Scientist: The target is a WWE domain-containing protein from Bdelloidea, possibly just one domain of it: MAGESGQWFWNAAQNPFSPNTPAQWEPYSAQDNAKIEQSLKNKDTKAELASHHIFFKERMQVHKSDFQKQRPVKRDPPPPK

The starting binder is an antibody Fv: VH: QVQLQESGPGLVKPSETLSLTCTVSGFISRNDVIHWVRQAPGKGLEWLGVIIGSGIKEYNTPFTSRLTISVDTSKNQFSLKLSSVTAADTAVYYCARYESKTLGHWGQGTLVTVSS VL: EIVLTQSPDFQSVTPKEKVTITCRASQSVGSYLHWYQQKPDQSPKLLIKHASTLESGIPSRFSGSGSGTDFTLTINSLEAEDAATYYCQQGYSYPATFGQGTKLEIK

Computed backbone of the complex, before any changes:
Amino acid sequence: MAGESGQWFWNAAQNPFSPNTPAQWEPYSAQDNAKIEQSLKNKDTKAELASHHIFFKERMQVHKSDFQKQRPVKRDPPPPK
Amino acid sequence: QVQLQESGPGLVKPSETLSLTCTVSGFISRNDVIHWVRQAPGKGLEWLGVIIGSGIKEYNTPFTSRLTISVDTSKNQFSLKLSSVTAADTAVYYCARYESKTLGHWGQGTLVTVSS
Amino acid sequence: EIVLTQSPDFQSVTPKEKVTITCRASQSVGSYLHWYQQKPDQSPKLLIKHASTLESGIPSRFSGSGSGTDFTLTINSLEAEDAATYYCQQGYSYPATFGQGTKLEIK
Repeated sequence: MAGESGQWFWNAAQNPFSPNTPAQWEPYSAQDNAKIEQSLKNKDTKAELASHHIFFKERMQVHKSDFQKQRPVKRDPPPPK
Repeated sequence: QVQLQESGPGLVKPSETLSLTCTVSGFISRNDVIHWVRQAPGKGLEWLGVIIGSGIKEYNTPFTSRLTISVDTSKNQFSLKLSSVTAADTAVYYCARYESKTLGHWGQGTLVTVSS
Repeated sequence: EIVLTQSPDFQSVTPKEKVTITCRASQSVGSYLHWYQQKPDQSPKLLIKHASTLESGIPSRFSGSGSGTDFTLTINSLEAEDAATYYCQQGYSYPATFGQGTKLEIK
């Protein structure tokens, strides 16, 4: 099995874009992580969750209805090239 | 304080492309959010779309085939292009910033007239 | 898309009177409704955010109320400088939408 599955995290810090705020990386649920991984495998530009999109190029979680609700995301290990 | 200033051509011929810029005093961060809104003379406000400093964007449905909104962080500018314009696209065009401390920091607006 | 309908479209008002403007949404927007004032040849100015929160620097004679589908902007004791067009706007979902506007004139 050459599965290259990873775990996605979102930055739960109160001010996640401040350079002086330590990141608080929280894992996505197994269900959401599977959705994100499937979209990455499909080479989609984004993954769709219940209330948010995950934008792969921008490495950002964005609320579907309120673009002010943004969070950095990351994958461990980093996505395959 | 961060300010927004729209600039554009003033006059555009029918069928051509309208191009506008919105210049931000200071710098654009990846999480800045800019809305574009227009107002035809004597008419109400019409939302065109939204863009984040990272480049993520959403367009109002009637404009999806003609509208391009973009960001150039090296120039501290957001841009709007509207192709295939008609007289119906004559309007004052605004950029507006939304942030947690203050909703609706608007630029002064720039009038674009579509005329032969 | 969510349609916002304002009432009235136009009102001529005497100074010091109370003015009430309504905004009705075609579906619930929770408390994500905002009010703007626009004077001739000026950009819109945010008055009230999230139905009832007065924006910093806005006179206390302005107030907002409502939730769901029915919202009200109230001006208690109208002043001459309040002659303007007023717009509601929903921030619940994209596309963002505005009411058609309510023009207030001073008589």

Where do they meet?

Colleague: Every structure and outcome here is computed, and none comes from an assay. Numbering runs sequentially along each chain, without an antibody scheme.

The site spans strands and loops of the target. Target F67, in a loop, is surrounded by heavy V33, V50, I52, I56 and E58, together with light Y94. Heavy Y98 lies against target Q68, while heavy R30 and N31 reach target F17. Each variant is built on the incumbent, the best design so far, and compared with it.

Scientist: Take heavy V50A and I52V in CDR-H2, with light G91Y in CDR-L3. Both heavy residues touch target F67, I52 also meets target V62 and Q70, and the glycine grazes target S65. Which way does affinity shift?

Colleague: Downward, by prediction, so the start remains the incumbent. No reliable pose emerges. Shortening two side chains may loosen the packing around target F67, though the added tyrosine could also be responsible.

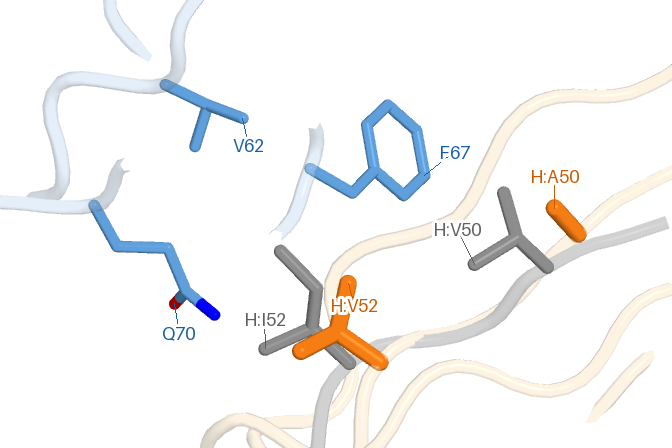
Heavy I52V and V50A are shown near target V62, F67 and Q70, with old side chains gray, new ones orange and target residues blue. Each close-up shows one of several predicted models, with close polar atoms joined by dashes; the text counts only contacts that most of the models share.

Scientist: What do heavy K57L and Y98M with light S93T do to binding? Heavy Y98, in CDR-H3, rests on target Q68 and hydrogen-bonds to it through the backbone. Heavy K57 only brushes target F67, and light S93 target S65.

Colleague: Predicted binding weakens, and the incumbent stays. The pose is uncertain, but I suspect the lost aromatic ring, since the other two positions make so little contact.

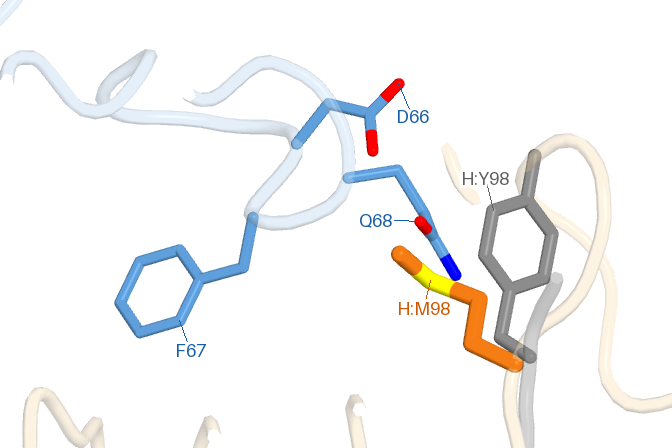
Heavy Y98M is overlaid on the earlier design's pose, beside target D66, F67 and Q68.

Scientist: Heavy V33, in CDR-H1, sits against target F67 and Q68, and heavy I52 against target V62, F67 and Q70. Do V33F and I52N reinforce the interaction?

Colleague: No, they are predicted to undermine it severely, and neither is kept. Without a trustworthy pose, I can only infer that the ring crowds target F67 while the polar asparagine takes away hydrophobic cover.

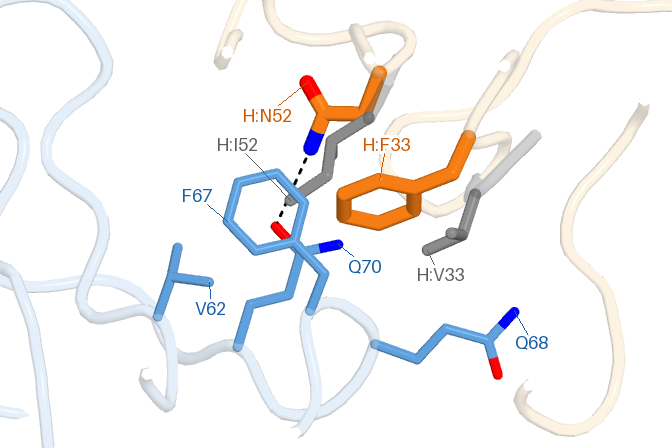
Heavy V33F and I52N appear with target V62, F67, Q68 and Q70.

Scientist: Would heavy R30S, V33Q and I52S make a better binder? R30 lies on target F17 and M60 and hydrogen-bonds to the backbone of target E58. The other two flank target F67.

Colleague: Probably not; the variant looks far worse and is set aside. Its contacts cannot be placed, but two polar side chains plausibly make poor neighbours for target F67.

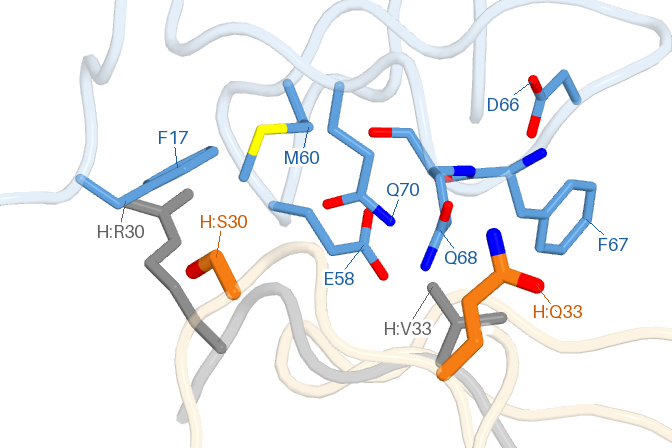
Heavy R30S and V33Q are drawn among target F17, E58, M60, D66, F67, Q68 and Q70.

Scientist: Heavy I56, in CDR-H2, touches target F55, E58, M60 and F67. Where does I56Y alone send affinity?

Colleague: Sharply downward in the prediction, so the isoleucine stays. There is no dependable pose. Tyrosine may simply be too long for this largely hydrophobic patch.

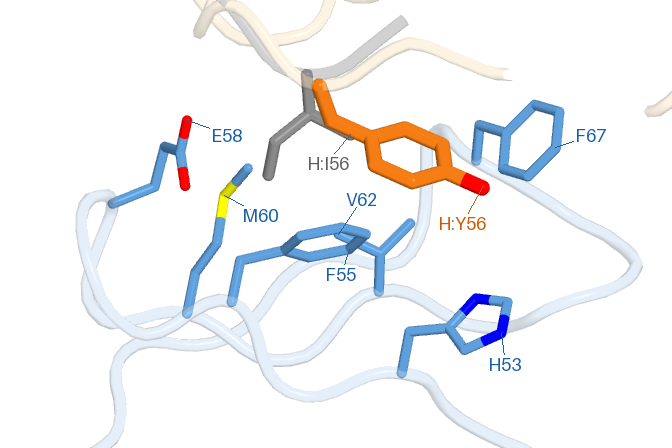
Heavy I56Y is shown with target H53, F55, E58, M60, V62 and F67.

Scientist: What follows from heavy V33F by itself, replacing the valine against target F67 and Q68?

Colleague: Much weaker predicted binding, and the incumbent holds. This substitution is damaging even with heavy I52 intact. The model finds no convincing pose, and my inference is that the space cannot take a ring.

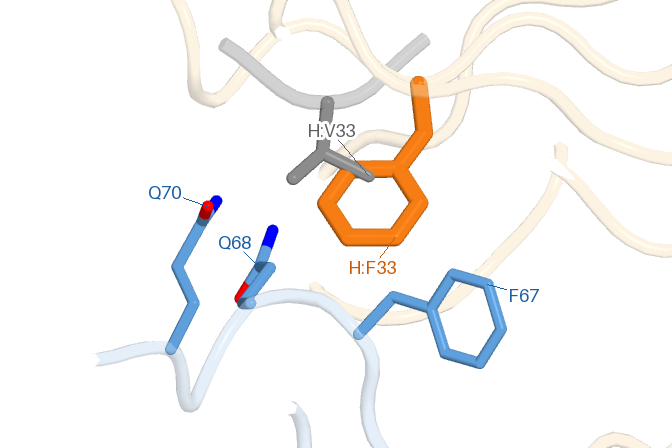
Heavy V33F appears beside target F67, Q68 and Q70.

Scientist: Heavy N31 touches target F17 and makes a backbone hydrogen bond to target Q70. Heavy S100, in CDR-H3, has no consistent contact. Do N31R and S100D strengthen the interaction?

Colleague: No, it is predicted to stay about the same, and neither is adopted here. The arginine still meets target F17 but lacks the bond to Q70. The aspartate's backbone bonds to target Q68, and heavy Y98 engages target D66. However, heavy R30 loses its hydrogen bond, heavy I52 leaves target V62, and heavy K101 nears the similarly charged target K69. Gains and losses may cancel.

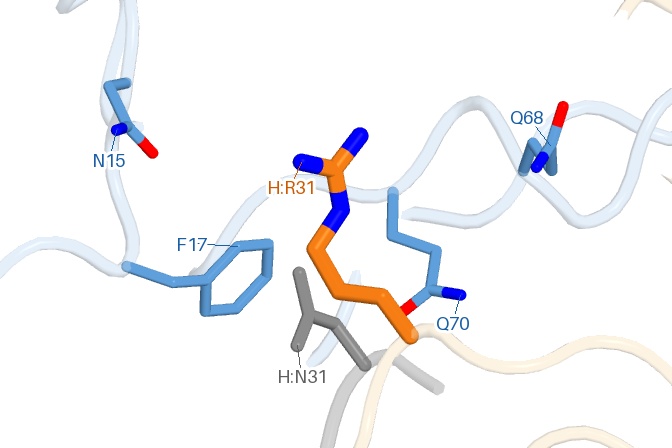
Heavy N31R is drawn with target N15, F17, Q68 and Q70.

Scientist: Would heavy S54D and Y98H with light S93R improve the binder? Heavy S54 skims target E58 and M60, heavy Y98 holds target Q68, and light S93 grazes target S65.

Colleague: Probably not; it looks far worse, so nothing carries forward. No pose is secure. The aspartate might repel target E58, and histidine may replace tyrosine poorly, but the effects cannot be separated.

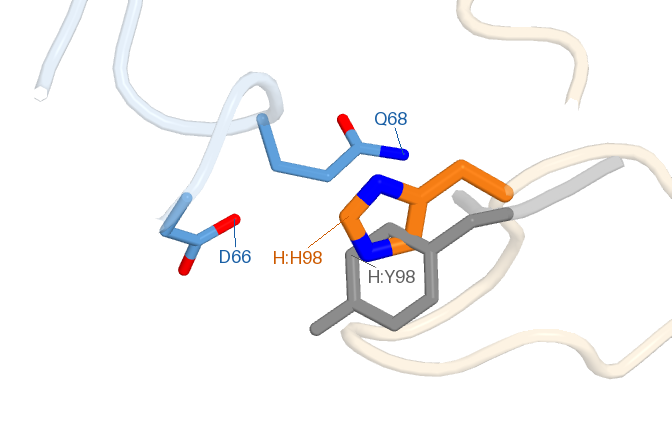
Heavy Y98H is laid onto the earlier design's pose, near target D66 and Q68.

Scientist: Consider heavy V33Y and E58M. Both original residues touch target F67, and the valine also meets target Q68. In which direction does affinity move?

Colleague: It is expected to drop steeply, leaving the incumbent in place. The pose is unresolved, but the result fits an intolerance of rings at heavy 33. It says little about the methionine.

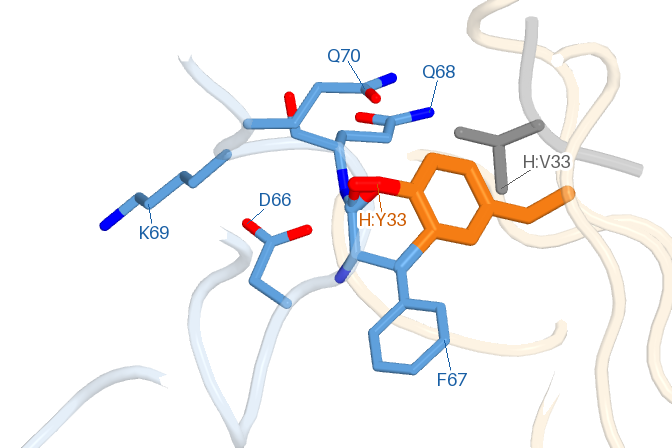
Heavy V33Y is shown beside target D66 through Q70.

Scientist: What consequence do heavy R30P, N31R and I56P have? R30 contacts target F17, E58 and M60, N31 meets target F17 and Q70, and I56 covers target F55, E58, M60 and F67.

Colleague: Predicted binding becomes stronger, and this variant is the new incumbent. Heavy P30 just brushes target Q70, heavy R31 preserves the asparagine's contacts, and heavy P56 still rests on target F55 and E58. Light Y94 gains contact with target D66. These contacts hardly explain the improvement. The prolines may stiffen their loops in a useful shape, but no single substitution can take the credit.

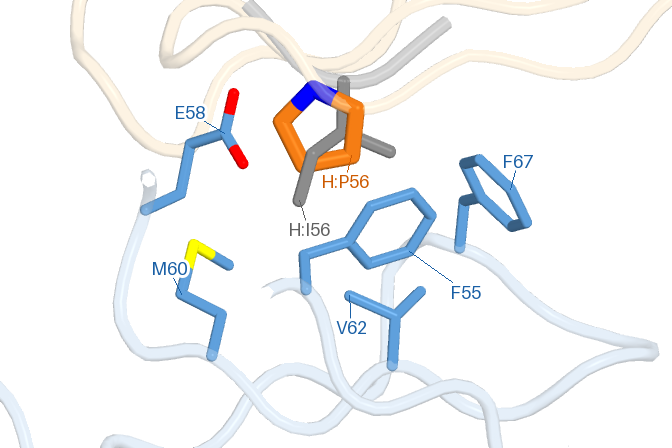
Heavy I56P appears with target F55, E58, M60, V62 and F67.

Scientist: Is the interaction reinforced by heavy R31T and G55D with light Y92F? Heavy R31 holds target F17 and Q70, while heavy G55 scarcely reaches target E58, and light Y92 target S65.

Colleague: No, the prediction has it greatly undermined, and the incumbent stands. With no reliable pose, I can only suggest that threonine covers target F17 less well, or that aspartate repels target E58 or strains the loop.

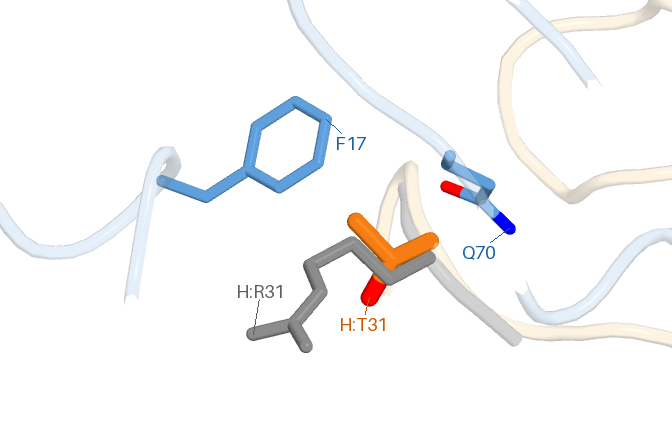
Heavy R31T is drawn next to target F17 and Q70.

Scientist: Would heavy S100D on its own make the binder better? The serine has no lasting contact with the target.

Colleague: Probably, yes, and it joins the incumbent. Heavy D100 makes a backbone hydrogen bond to target Q68. Serine has the same backbone atoms, so the side chain presumably helps indirectly, perhaps by positioning CDR-H3. Its earlier pairing with heavy N31R shows no net gain, suggesting that context matters.

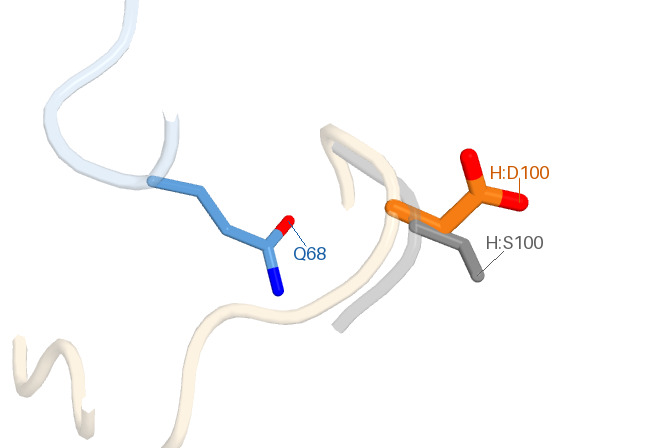
Heavy S100D is shown with target Q68.

Scientist: Take heavy V50M with light Y92F and Y94F. The valine touches target F67, and light Y92 skims target S65. Light Y94 lies along target K64 to F67 and hydrogen-bonds to the F67 backbone. Which way does affinity go?

Colleague: Downward, as modelled, so none is retained. Heavy M50 still touches target F67, and light F92 gains a backbone bond to target S65. Light F94 keeps only its packing against target F67, where heavy H35 and Y98 replace heavy I52 and E58. Losing the hydroxyl at light 94, and with it the hydrogen bond, is a plausible cause, though it is not isolated.

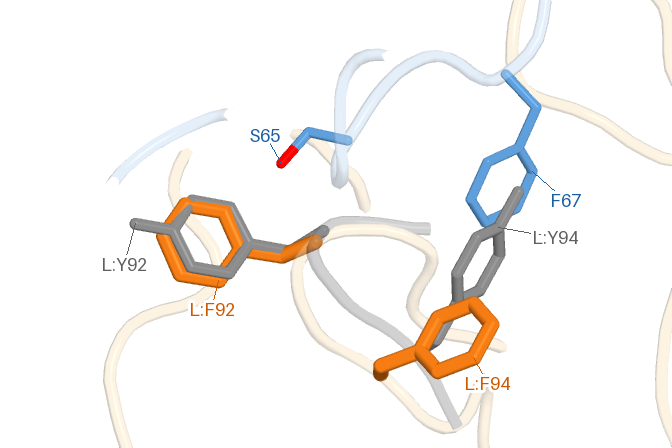
Light Y94F and Y92F appear near target S65 and F67, with the old binder laid onto the new pose.

Scientist: Heavy G55 makes only glancing contact with target E58. What does G55Y do to binding?

Colleague: Computed binding becomes far weaker, so the glycine stays. The tyrosine does settle against target E58, and some contacts form elsewhere. But heavy R31 loses a hydrogen bond to target Q70, heavy V33 leaves target Q68, and heavy E58 leaves target F67. Glycine may permit a loop shape that larger residues disturb, which would also fit the variant containing G55D.

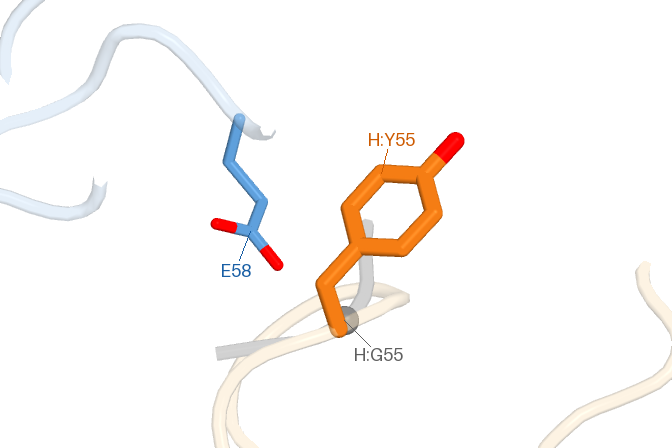
Heavy G55Y is drawn beside target E58.

Scientist: Heavy D100 bonds to target Q68 through its backbone. Does D100Q reinforce the interaction?

Colleague: No, it is predicted to undermine it, and the aspartate remains. The backbone bond survives, but a salt bridge between heavy K101 and target D66 disappears. That supports the idea that aspartate helps arrange its own loop.

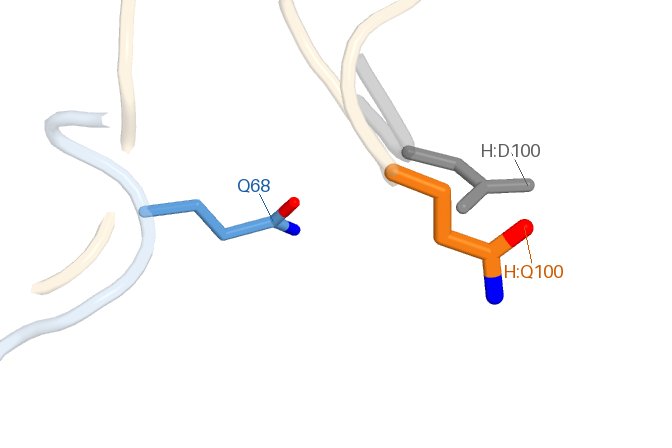
Heavy D100Q appears alongside target Q68.

Scientist: Would heavy V50S, replacing a valine against target F67, give a better binder?

Colleague: Probably not; it looks about unchanged, so the incumbent keeps valine. Serine still touches target F67, and heavy H35 and Y98 meet that residue as heavy I52 withdraws. Heavy E58 gains a salt bridge to target K46, while heavy K101 loses its own to target D66. Neighbours seem able to compensate here.

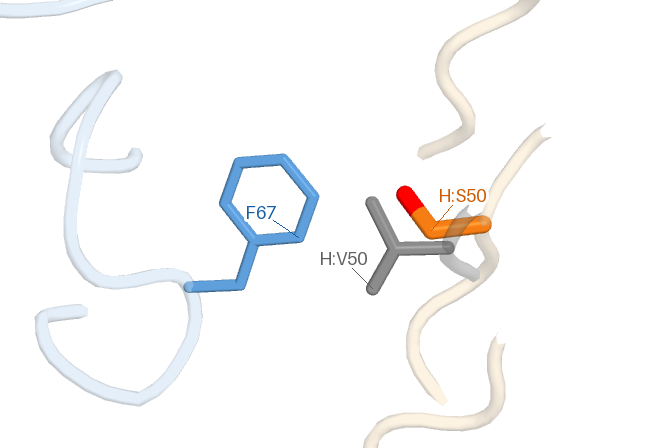
Heavy V50S is shown next to target F67.

Scientist: Heavy E99 hardly contacts target Q68. Heavy K101 forms its salt bridge with target D66, close to the positive target K69. How do E99F and K101R shift affinity?

Colleague: Upward, by prediction, making this variant the incumbent. Heavy F99 now lies against target Q68. Heavy R101 keeps the salt bridge and adds packing against target D66, though target K69 remains close. The ring and the broad guanidinium group may each cover more of this loop, but their shares are unknown.

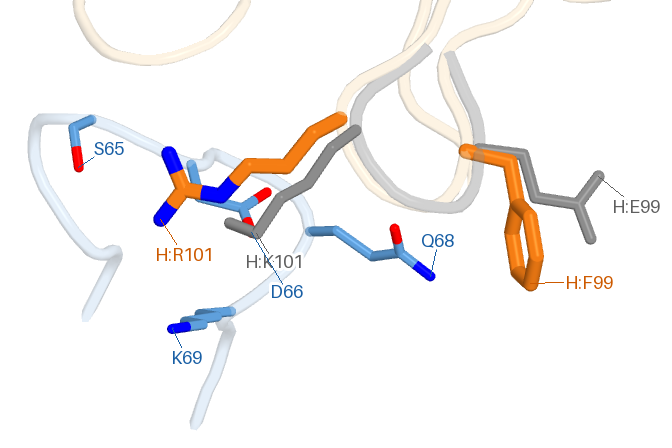
Heavy K101R and E99F are drawn with target S65, D66, Q68 and K69.

Scientist: Which design comes out best overall?

Colleague: That one, which is predicted to bind far better than the start. It carries heavy R30P, N31R, I56P, E99F, S100D and K101R, with the light chain unchanged: VH: QVQLQESGPGLVKPSETLSLTCTVSGFISPRDVIHWVRQAPGKGLEWLGVIIGSGPKEYNTPFTSRLTISVDTSKNQFSLKLSSVTAADTAVYYCARYFDRTLGHWGQGTLVTVSS VL: EIVLTQSPDFQSVTPKEKVTITCRASQSVGSYLHWYQQKPDQSPKLLIKHASTLESGIPSRFSGSGSGTDFTLTINSLEAEDAATYYCQQGYSYPATFGQGTKLEIK

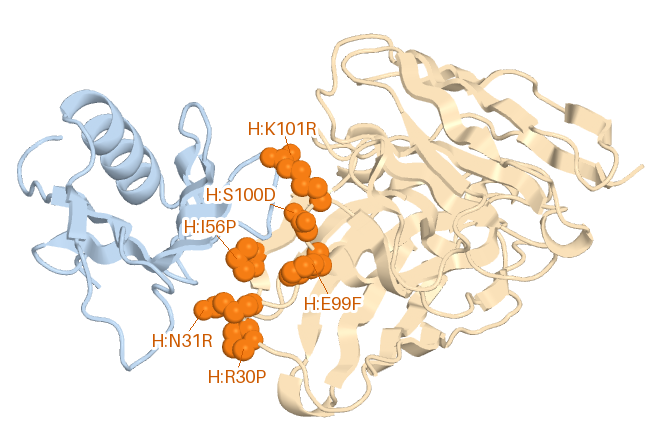
The whole final complex shows the target in pale blue and the binder in pale orange, with side chains that differ from the start as orange spheres.

Scientist: So what does this target want from a binder?

Colleague: The predictions favor compact hydrophobic side chains around target F67, notably heavy V33 and probably I52, while heavy 50 accepts valine or serine. They also favor tyrosine at light 94, offering a ring and a hydroxyl to the loop from target K64 to F67.

Along target D66 and Q68, the preferred CDR-H3 has aromatics at heavy 98 and 99, aspartate at 100, and arginine at 101 for the salt bridge. Elsewhere, heavy R31 meets target F17 and Q70, and heavy P56 covers target F55, E58 and M60, although these two and heavy P30 are supported only as a set.

The predictions argue most clearly against aromatic bulk at heavy 33, 55 and 56, and also against glutamine at heavy 100. More tentatively, they discourage shrinking heavy I52 or making it polar, and replacing heavy Y98 or light Y94.